Nanobody variants against Drosophila primo-2

The starting design was a 120-residue nanobody (VHH) seated on a surface made mostly of loops on its target, low molecular weight phosphotyrosine protein phosphatase 2 (primo-2) from Drosophila melanogaster.

Target sequence: MGKRSQKSSVLMVCVGNLCRSPIAEAVMRDLVARAGLQGEWHVESAGIEDWHSGHQPDERALNVLARHNIEYNGKARVLAPEDFLEFDYIFAMDLSNLAALRRMAPKGTTAKLLILGNFGLKPDERIIEDPYYDIGEASFEEIYRQCSIACRNFLKQARLKQIM

Starting design: EVQLVESGGGLVQPGGSLTLSCAASGSTVYIFQLVWYRQAPGKKRELVAGITTGGRTKYMDSVKGRFTISRDNAKNSVYLQMNSLRAEDTAVYYCAAHTMSEPSGRTDYWGQGTLVTVSS

Here is the predicted structure of the unmutated complex.
Amino acid sequence: MGKRSQKSSVLMVCVGNLCRSPIAEAVMRDLVARAGLQGEWHVESAGIEDWHSGHQPDERALNVLARHNIEYNGKARVLAPEDFLEFDYIFAMDLSNLAALRRMAPKGTTAKLLILGNFGLKPDERIIEDPYYDIGEASFEEIYRQCSIACRNFLKQARLKQIM
Amino acid sequence: EVQLVESGGGLVQPGGSLTLSCAASGSTVYIFQLVWYRQAPGKKRELVAGITTGGRTKYMDSVKGRFTISRDNAKNSVYLQMNSLRAEDTAVYYCAAHTMSEPSGRTDYWGQGTLVTVSS
Repeated sequence: MGKRSQKSSVLMVCVGNLCRSPIAEAVMRDLVARAGLQGEWHVESAGIEDWHSGHQPDERALNVLARHNIEYNGKARVLAPEDFLEFDYIFAMDLSNLAALRRMAPKGTTAKLLILGNFGLKPDERIIEDPYYDIGEASFEEIYRQCSIACRNFLKQARLKQIM
Repeated sequence: EVQLVESGGGLVQPGGSLTLSCAASGSTVYIFQLVWYRQAPGKKRELVAGITTGGRTKYMDSVKGRFTISRDNAKNSVYLQMNSLRAEDTAVYYCAAHTMSEPSGRTDYWGQGTLVTVSS
């Protein structure tokens, strides 16, 4: 069990913490709860920019989550240096997010910085695209689908590594 | 509530120029970004350019170098300078305001649109 008797921790990151990362957080938290694993996993989200700190997510993100029976009460927050030491996994939605995380990571960072979509998505779907300028909710529903596949695959892989 | 009024559309020859204007009025809500979208007949409405209150801009690839978005915060107005116009730029152009409020988050307001026709 090694050294994981405490909760594993996941931070979902996008630029503003309004559109993509709240969906990813909500989906991961729901998956953990449905599997009976809430005592083993801690999930949050944050933004690279502090433009929207304190605001709830984009209404379209909340609507998509509600249609899938997932309630979300989080507020946007900006990524802090402490996050790189406190979280086991920090997930970027796209390559621009990942590059920003790598630039921001302090010396001594222990978190793994990963692209969420690398877990189980087809190559041409691995980037979870920024929906900010899109009209309507279709792209938010697609983001929900991508996050569902990726979070499920990640959780499966993380649990199997402890068994193997 | 925010009201948006576009102006400046019209008929222009290929290679010509137009300036679109959009005046925002009403409401006490915070306008985070003013954005131009366009919709050609039979196509989806698409982003053209956006500008934040802090002046950060974004452009669709096909208009970079030809279109310039600018903002006058004192007049609560946004402008789209369109140069080197092409037939494929023909569309109804819409001004939109992306607003932010507690607790609702983002809400979009739309103008009525102004027609730009690029034709010989």

Numbering is sequential along each chain and follows no antibody scheme. Target Y132 and Y133 lay at the centre of the interface. Binder F32, H98 and R106 pressed against Y132, while binder Q33, V35, L47, K58 and H98 surrounded Y133. The nanobody's framework residues Y37, R45 and W110 covered target I135. Further out, binder R56 rested on target W51, and CDR3 reached target H55, Q56 and D58.

All structures and binding outcomes here were computed, not measured. Each step mutated the working design, meaning the best variant up to that point, and was compared with it.

1. The Q33→I change in CDR1 seemed to do nothing for predicted binding. Glutamine had hydrogen-bonded to target Y132 and Y133, whereas isoleucine made only nonpolar contact with them. Binder Y37 also gained packing against target Y133, and binder T52 against target W51. Either the hydrogen bonds were worth little or the new packing offset their loss. The mutation was not kept.

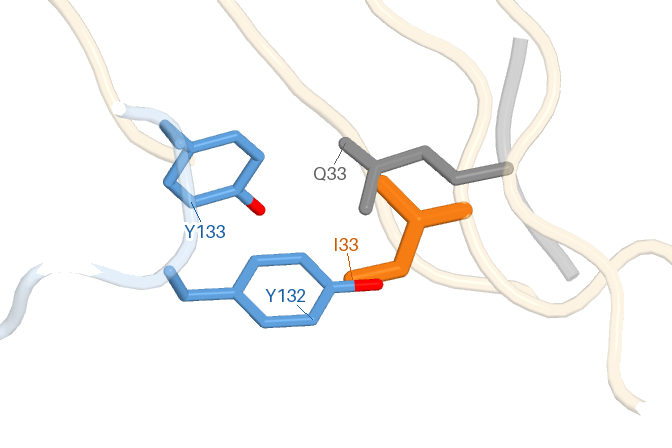
Q33→I beside target Y132 and Y133, with the old side chain in gray, the new one in orange and target residues in blue. In every panel, a dashed line is a polar contact in that particular model; the discussion ignores those that don't recur across predictions.

2. The binder bearing G105→Y was predicted to engage the target about as tightly as the working design did. This CDR3 glycine had only grazed target Q56. The tyrosine variant could not be placed reliably, so its contacts offered no explanation. Glycine stayed.

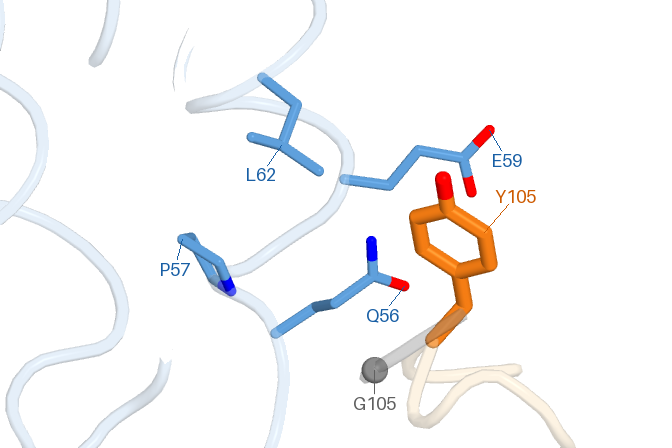
G105→Y with target Q56, P57, E59 and L62.

3. For modelled binding to the target, Q33→A was beneficial. Alanine gave up the hydrogen bonds to target Y132 and Y133 and scarcely reached either ring. Since the bulkier isoleucine had lost the same bonds without a gain, small size may have been what mattered, leaving the tyrosines room to settle against the binder. A33 entered the working design.

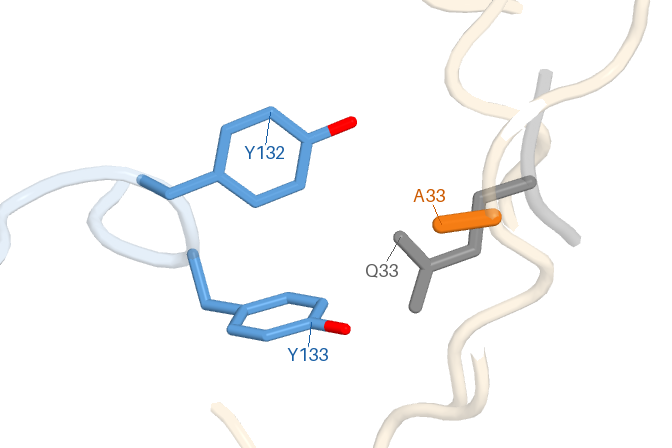
Q33→A beside target Y132 and Y133.

4. V35→L + M100→L in the binder was expected to lower affinity sharply. V35 in CDR1 had lain against target Y133, and M100 in CDR3 against target H52 and H55. The variant had no dependable binding pose. A longer side chain at position 35 may have crowded the tyrosine, but neither mutation was tried alone. Both were dropped.

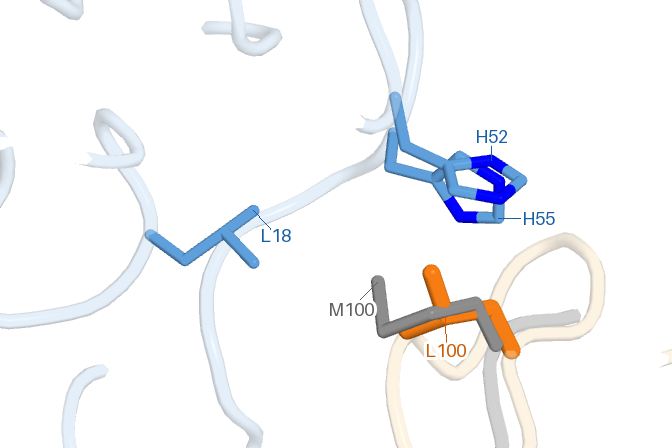
M100→L with target L18, H52 and H55.

5. With R56→L + G105→E + R106→K, the direction of predicted binding was downward. In the working design, R56 in CDR2 formed a salt bridge with target E49 and leaned on W51. Binder R106 paired with target D58 and held Y132 through packing and a hydrogen bond to its backbone. The variant docked differently: its L56 met target Y89, F119, F154, Q157 and A158, its E105 brushed target I163, and its K106 had no stable partner. Losing both arginines plausibly loosened the original site, and the set was discarded.

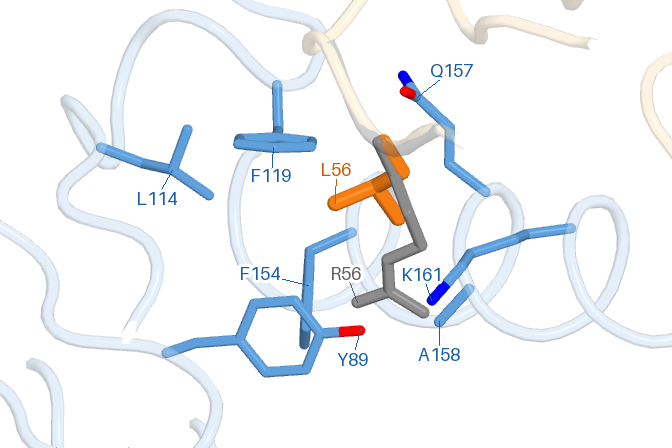
R56→L with target Y89, F119, F154, Q157 and A158, the previous binder superimposed.

6. The F32→Y + V35→S + K58→F change seemed to hurt predicted binding badly. F32 in CDR1 had nestled among target W51, H52 and Y132, while binder V35 and K58 (CDR2) both touched target Y133. No reliable pose emerged. A polar serine and a rigid phenyl ring may have suited the pocket around that tyrosine poorly, although the three effects could not be separated. None was kept.

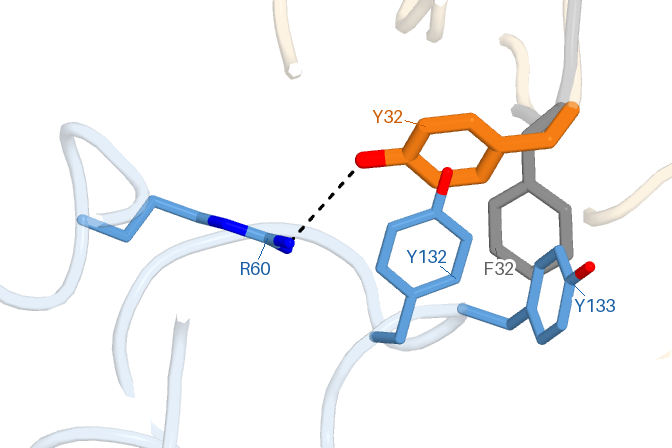
F32→Y with target R60, Y132 and Y133, the previous binder superimposed.

7. The binder bearing F32→Y + V35→A + T53→Y was predicted to engage the target more tightly than the working design did. Y32 kept the aromatic contacts with target W51, H52 and Y132 and added a hydrogen bond to E49, which a phenylalanine side chain cannot make. Binder A35 still touched target Y133, and Y53 in CDR2 reached target W51, where threonine had made no lasting contact. Target Y133 also gained packing from binder A33 and a hydrogen bond from the backbone of binder I51, perhaps because the smaller A35 let it sit deeper. Binder K58 bonded to the backbone of target D130. In exchange, binder R56 left target W51, and binder H98 lost its hydrogen bond to target Y132. All three mutations were carried forward, with the credit shared.

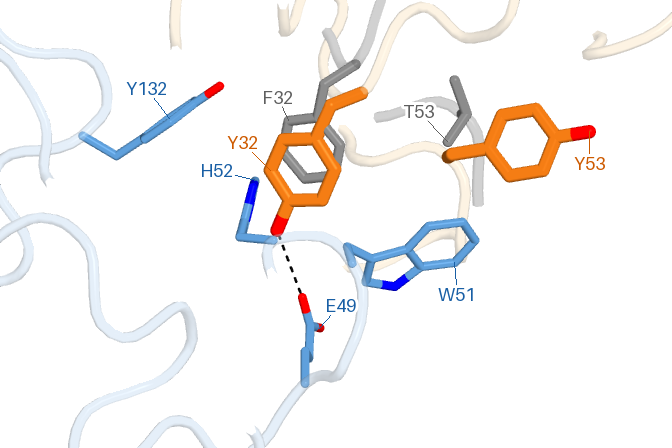
F32→Y and T53→Y with target E49, W51, H52 and Y132.

8. For computed binding to the target, Y32→F + K58→Q was very harmful. It removed the hydroxyl that had bonded to target E49, along with the lysine that had lain along target Y133 and bonded to the D130 backbone. The resulting pose was uncertain. Earlier designs had docked with F32, which cast some suspicion on the loss of lysine without isolating it. The working design was unchanged.

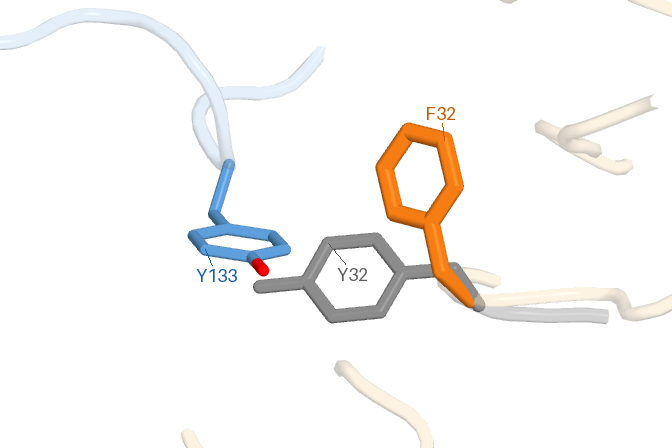
Y32→F with target Y133, the previous binder superimposed.

9. K58→Y + M100→Y in the binder was expected to lower affinity greatly. The lysine had contacted target D130 and Y133, and the methionine had by then fitted against target L18, H52 and H55. With rings replacing both flexible chains, the binder could not be positioned with confidence. Loss of the lysine was again a possible cause, and the pair was set aside.

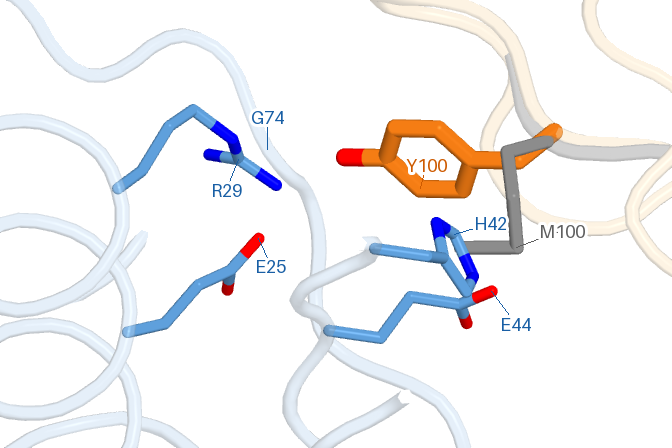
M100→Y with target E25, R29, H42, E44 and G74, the previous binder superimposed.

10. With Y30→R + M100→W, the direction of predicted binding was upward. Y30 in CDR1 had lacked a steady partner, whereas arginine lay against target W51, possibly drawn by the attraction between a cation and an aromatic ring. Binder W100 kept methionine's contact with target H55 and traded L18 and H52 for Q56. Binder R106 also gained packing against target D58. Either mutation could have supplied the gain, and both joined the working design.

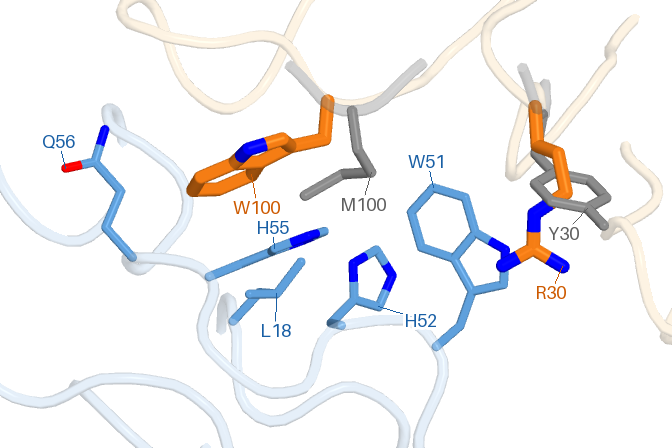
Y30→R and M100→W with target L18, W51, H52, H55 and Q56.

11. The R30→Y + R106→H change seemed to hurt modelled binding severely. Binder R30 had covered target W51, and binder R106 had linked target D58 and Y132 despite the nearby positive charge of target R60. The variant gave no trustworthy pose. Histidine, shorter and mostly neutral, would probably not sustain the salt bridge, though the reversion at position 30 may also have contributed. Both arginines stayed.

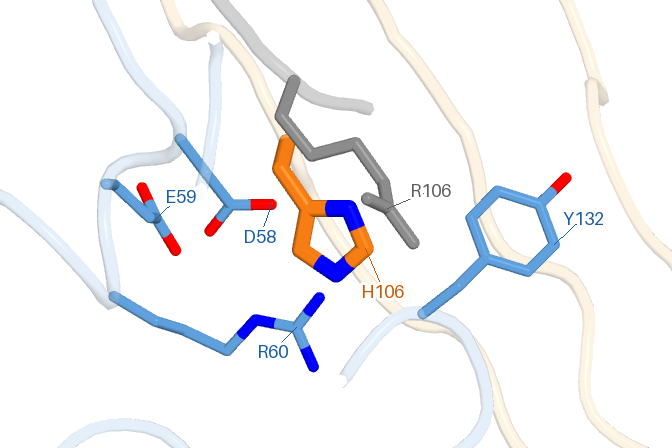
R106→H with target D58, E59, R60 and Y132.

12. The binder bearing R30→Y + H98→E was predicted to engage the target far less tightly than the working design did. Besides removing the arginine on target W51, it replaced a CDR3 histidine that had rested against target Y132 and Y133. Burying a carboxylate beside those rings would probably be costly, but the pose was too uncertain to show this. Neither mutation was retained.

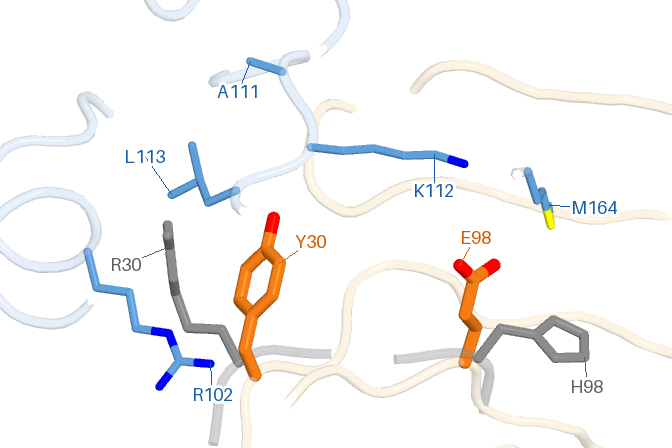
R30→Y and H98→E with target R102, A111, K112, L113 and M164, the previous binder superimposed.

13. For predicted binding to the target, R30→Y + A35→D was very harmful. The arginine on target W51 was again removed, and a charged group replaced the methyl that had touched target Y133. No convincing pose was found. Aspartate likely suited that snug site poorly, although R30→Y was never tried alone and its share remained unknown. The pair was dropped.

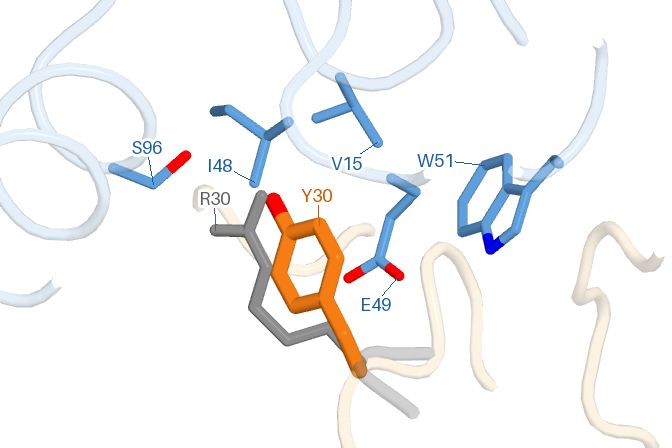
R30→Y with target V15, I48, E49, W51 and S96, the previous binder superimposed.

14. Y32→S in the binder was expected to lower affinity steeply. Serine still touched target W51 and hydrogen-bonded to it, but lost the bond to E49 and the packing against H52 and Y132. Binder A33 gained contact with target Y132, and binder W100 with target L18 and H52, while binder R106 lost its packing against target D58. The new contacts evidently did not compensate, suggesting that position 32 needed a ring large enough to span this aromatic patch. Y32 stayed.

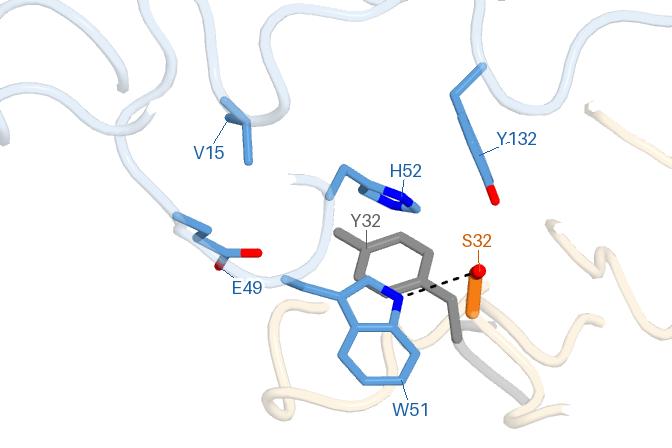
Y32→S with target V15, E49, W51, H52 and Y132.

The best design overall came from step 10. It carried Y30→R + F32→Y + Q33→A + V35→A + T53→Y + M100→W, ranked far above the start in predicted binding, and had a confidently modelled interface.

Final design: EVQLVESGGGLVQPGGSLTLSCAASGSTVRIYALAWYRQAPGKKRELVAGITYGGRTKYMDSVKGRFTISRDNAKNSVYLQMNSLRAEDTAVYYCAAHTWSEPSGRTDYWGQGTLVTVSS

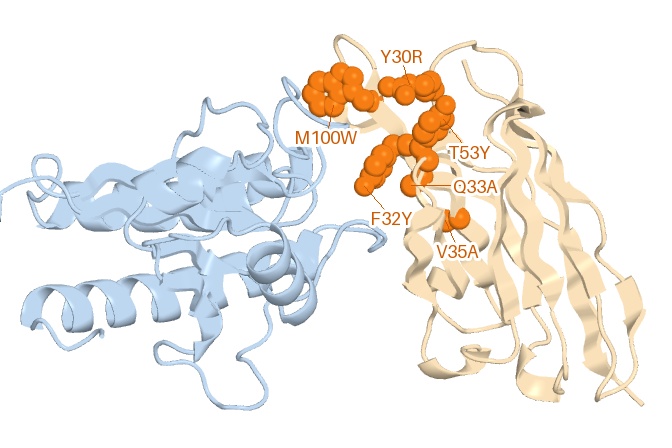
The whole final complex, with the target in pale blue, the binder in pale orange and side chains that differ from the start as orange spheres.

The predictions favored a binder that enclosed target Y132 and Y133 while leaving them room. That meant alanine at binder positions 33 and 35, with L47, K58 and H98 around the rings and framework Y37, R45 and W110 over target I135. Binder position 32 did best with an aromatic ring against target W51, H52 and Y132, and tyrosine also reached E49. The preferences at 32 and 33 were the clearest, because single mutations supported them.

Around this core, the predictions favored long, positive binder side chains: R56 at target E49, K58 at the target D130 backbone, R106 at target D58, and R30 on target W51. Binder W100 fitted against target H55 and Q56, while binder Y53 held no steady contact in the final model. The changes to avoid were shrinking position 32 to serine and, on the evidence of combined mutations only, putting a larger or polar residue at 35, placing an acid at 98, or replacing K58 or R106.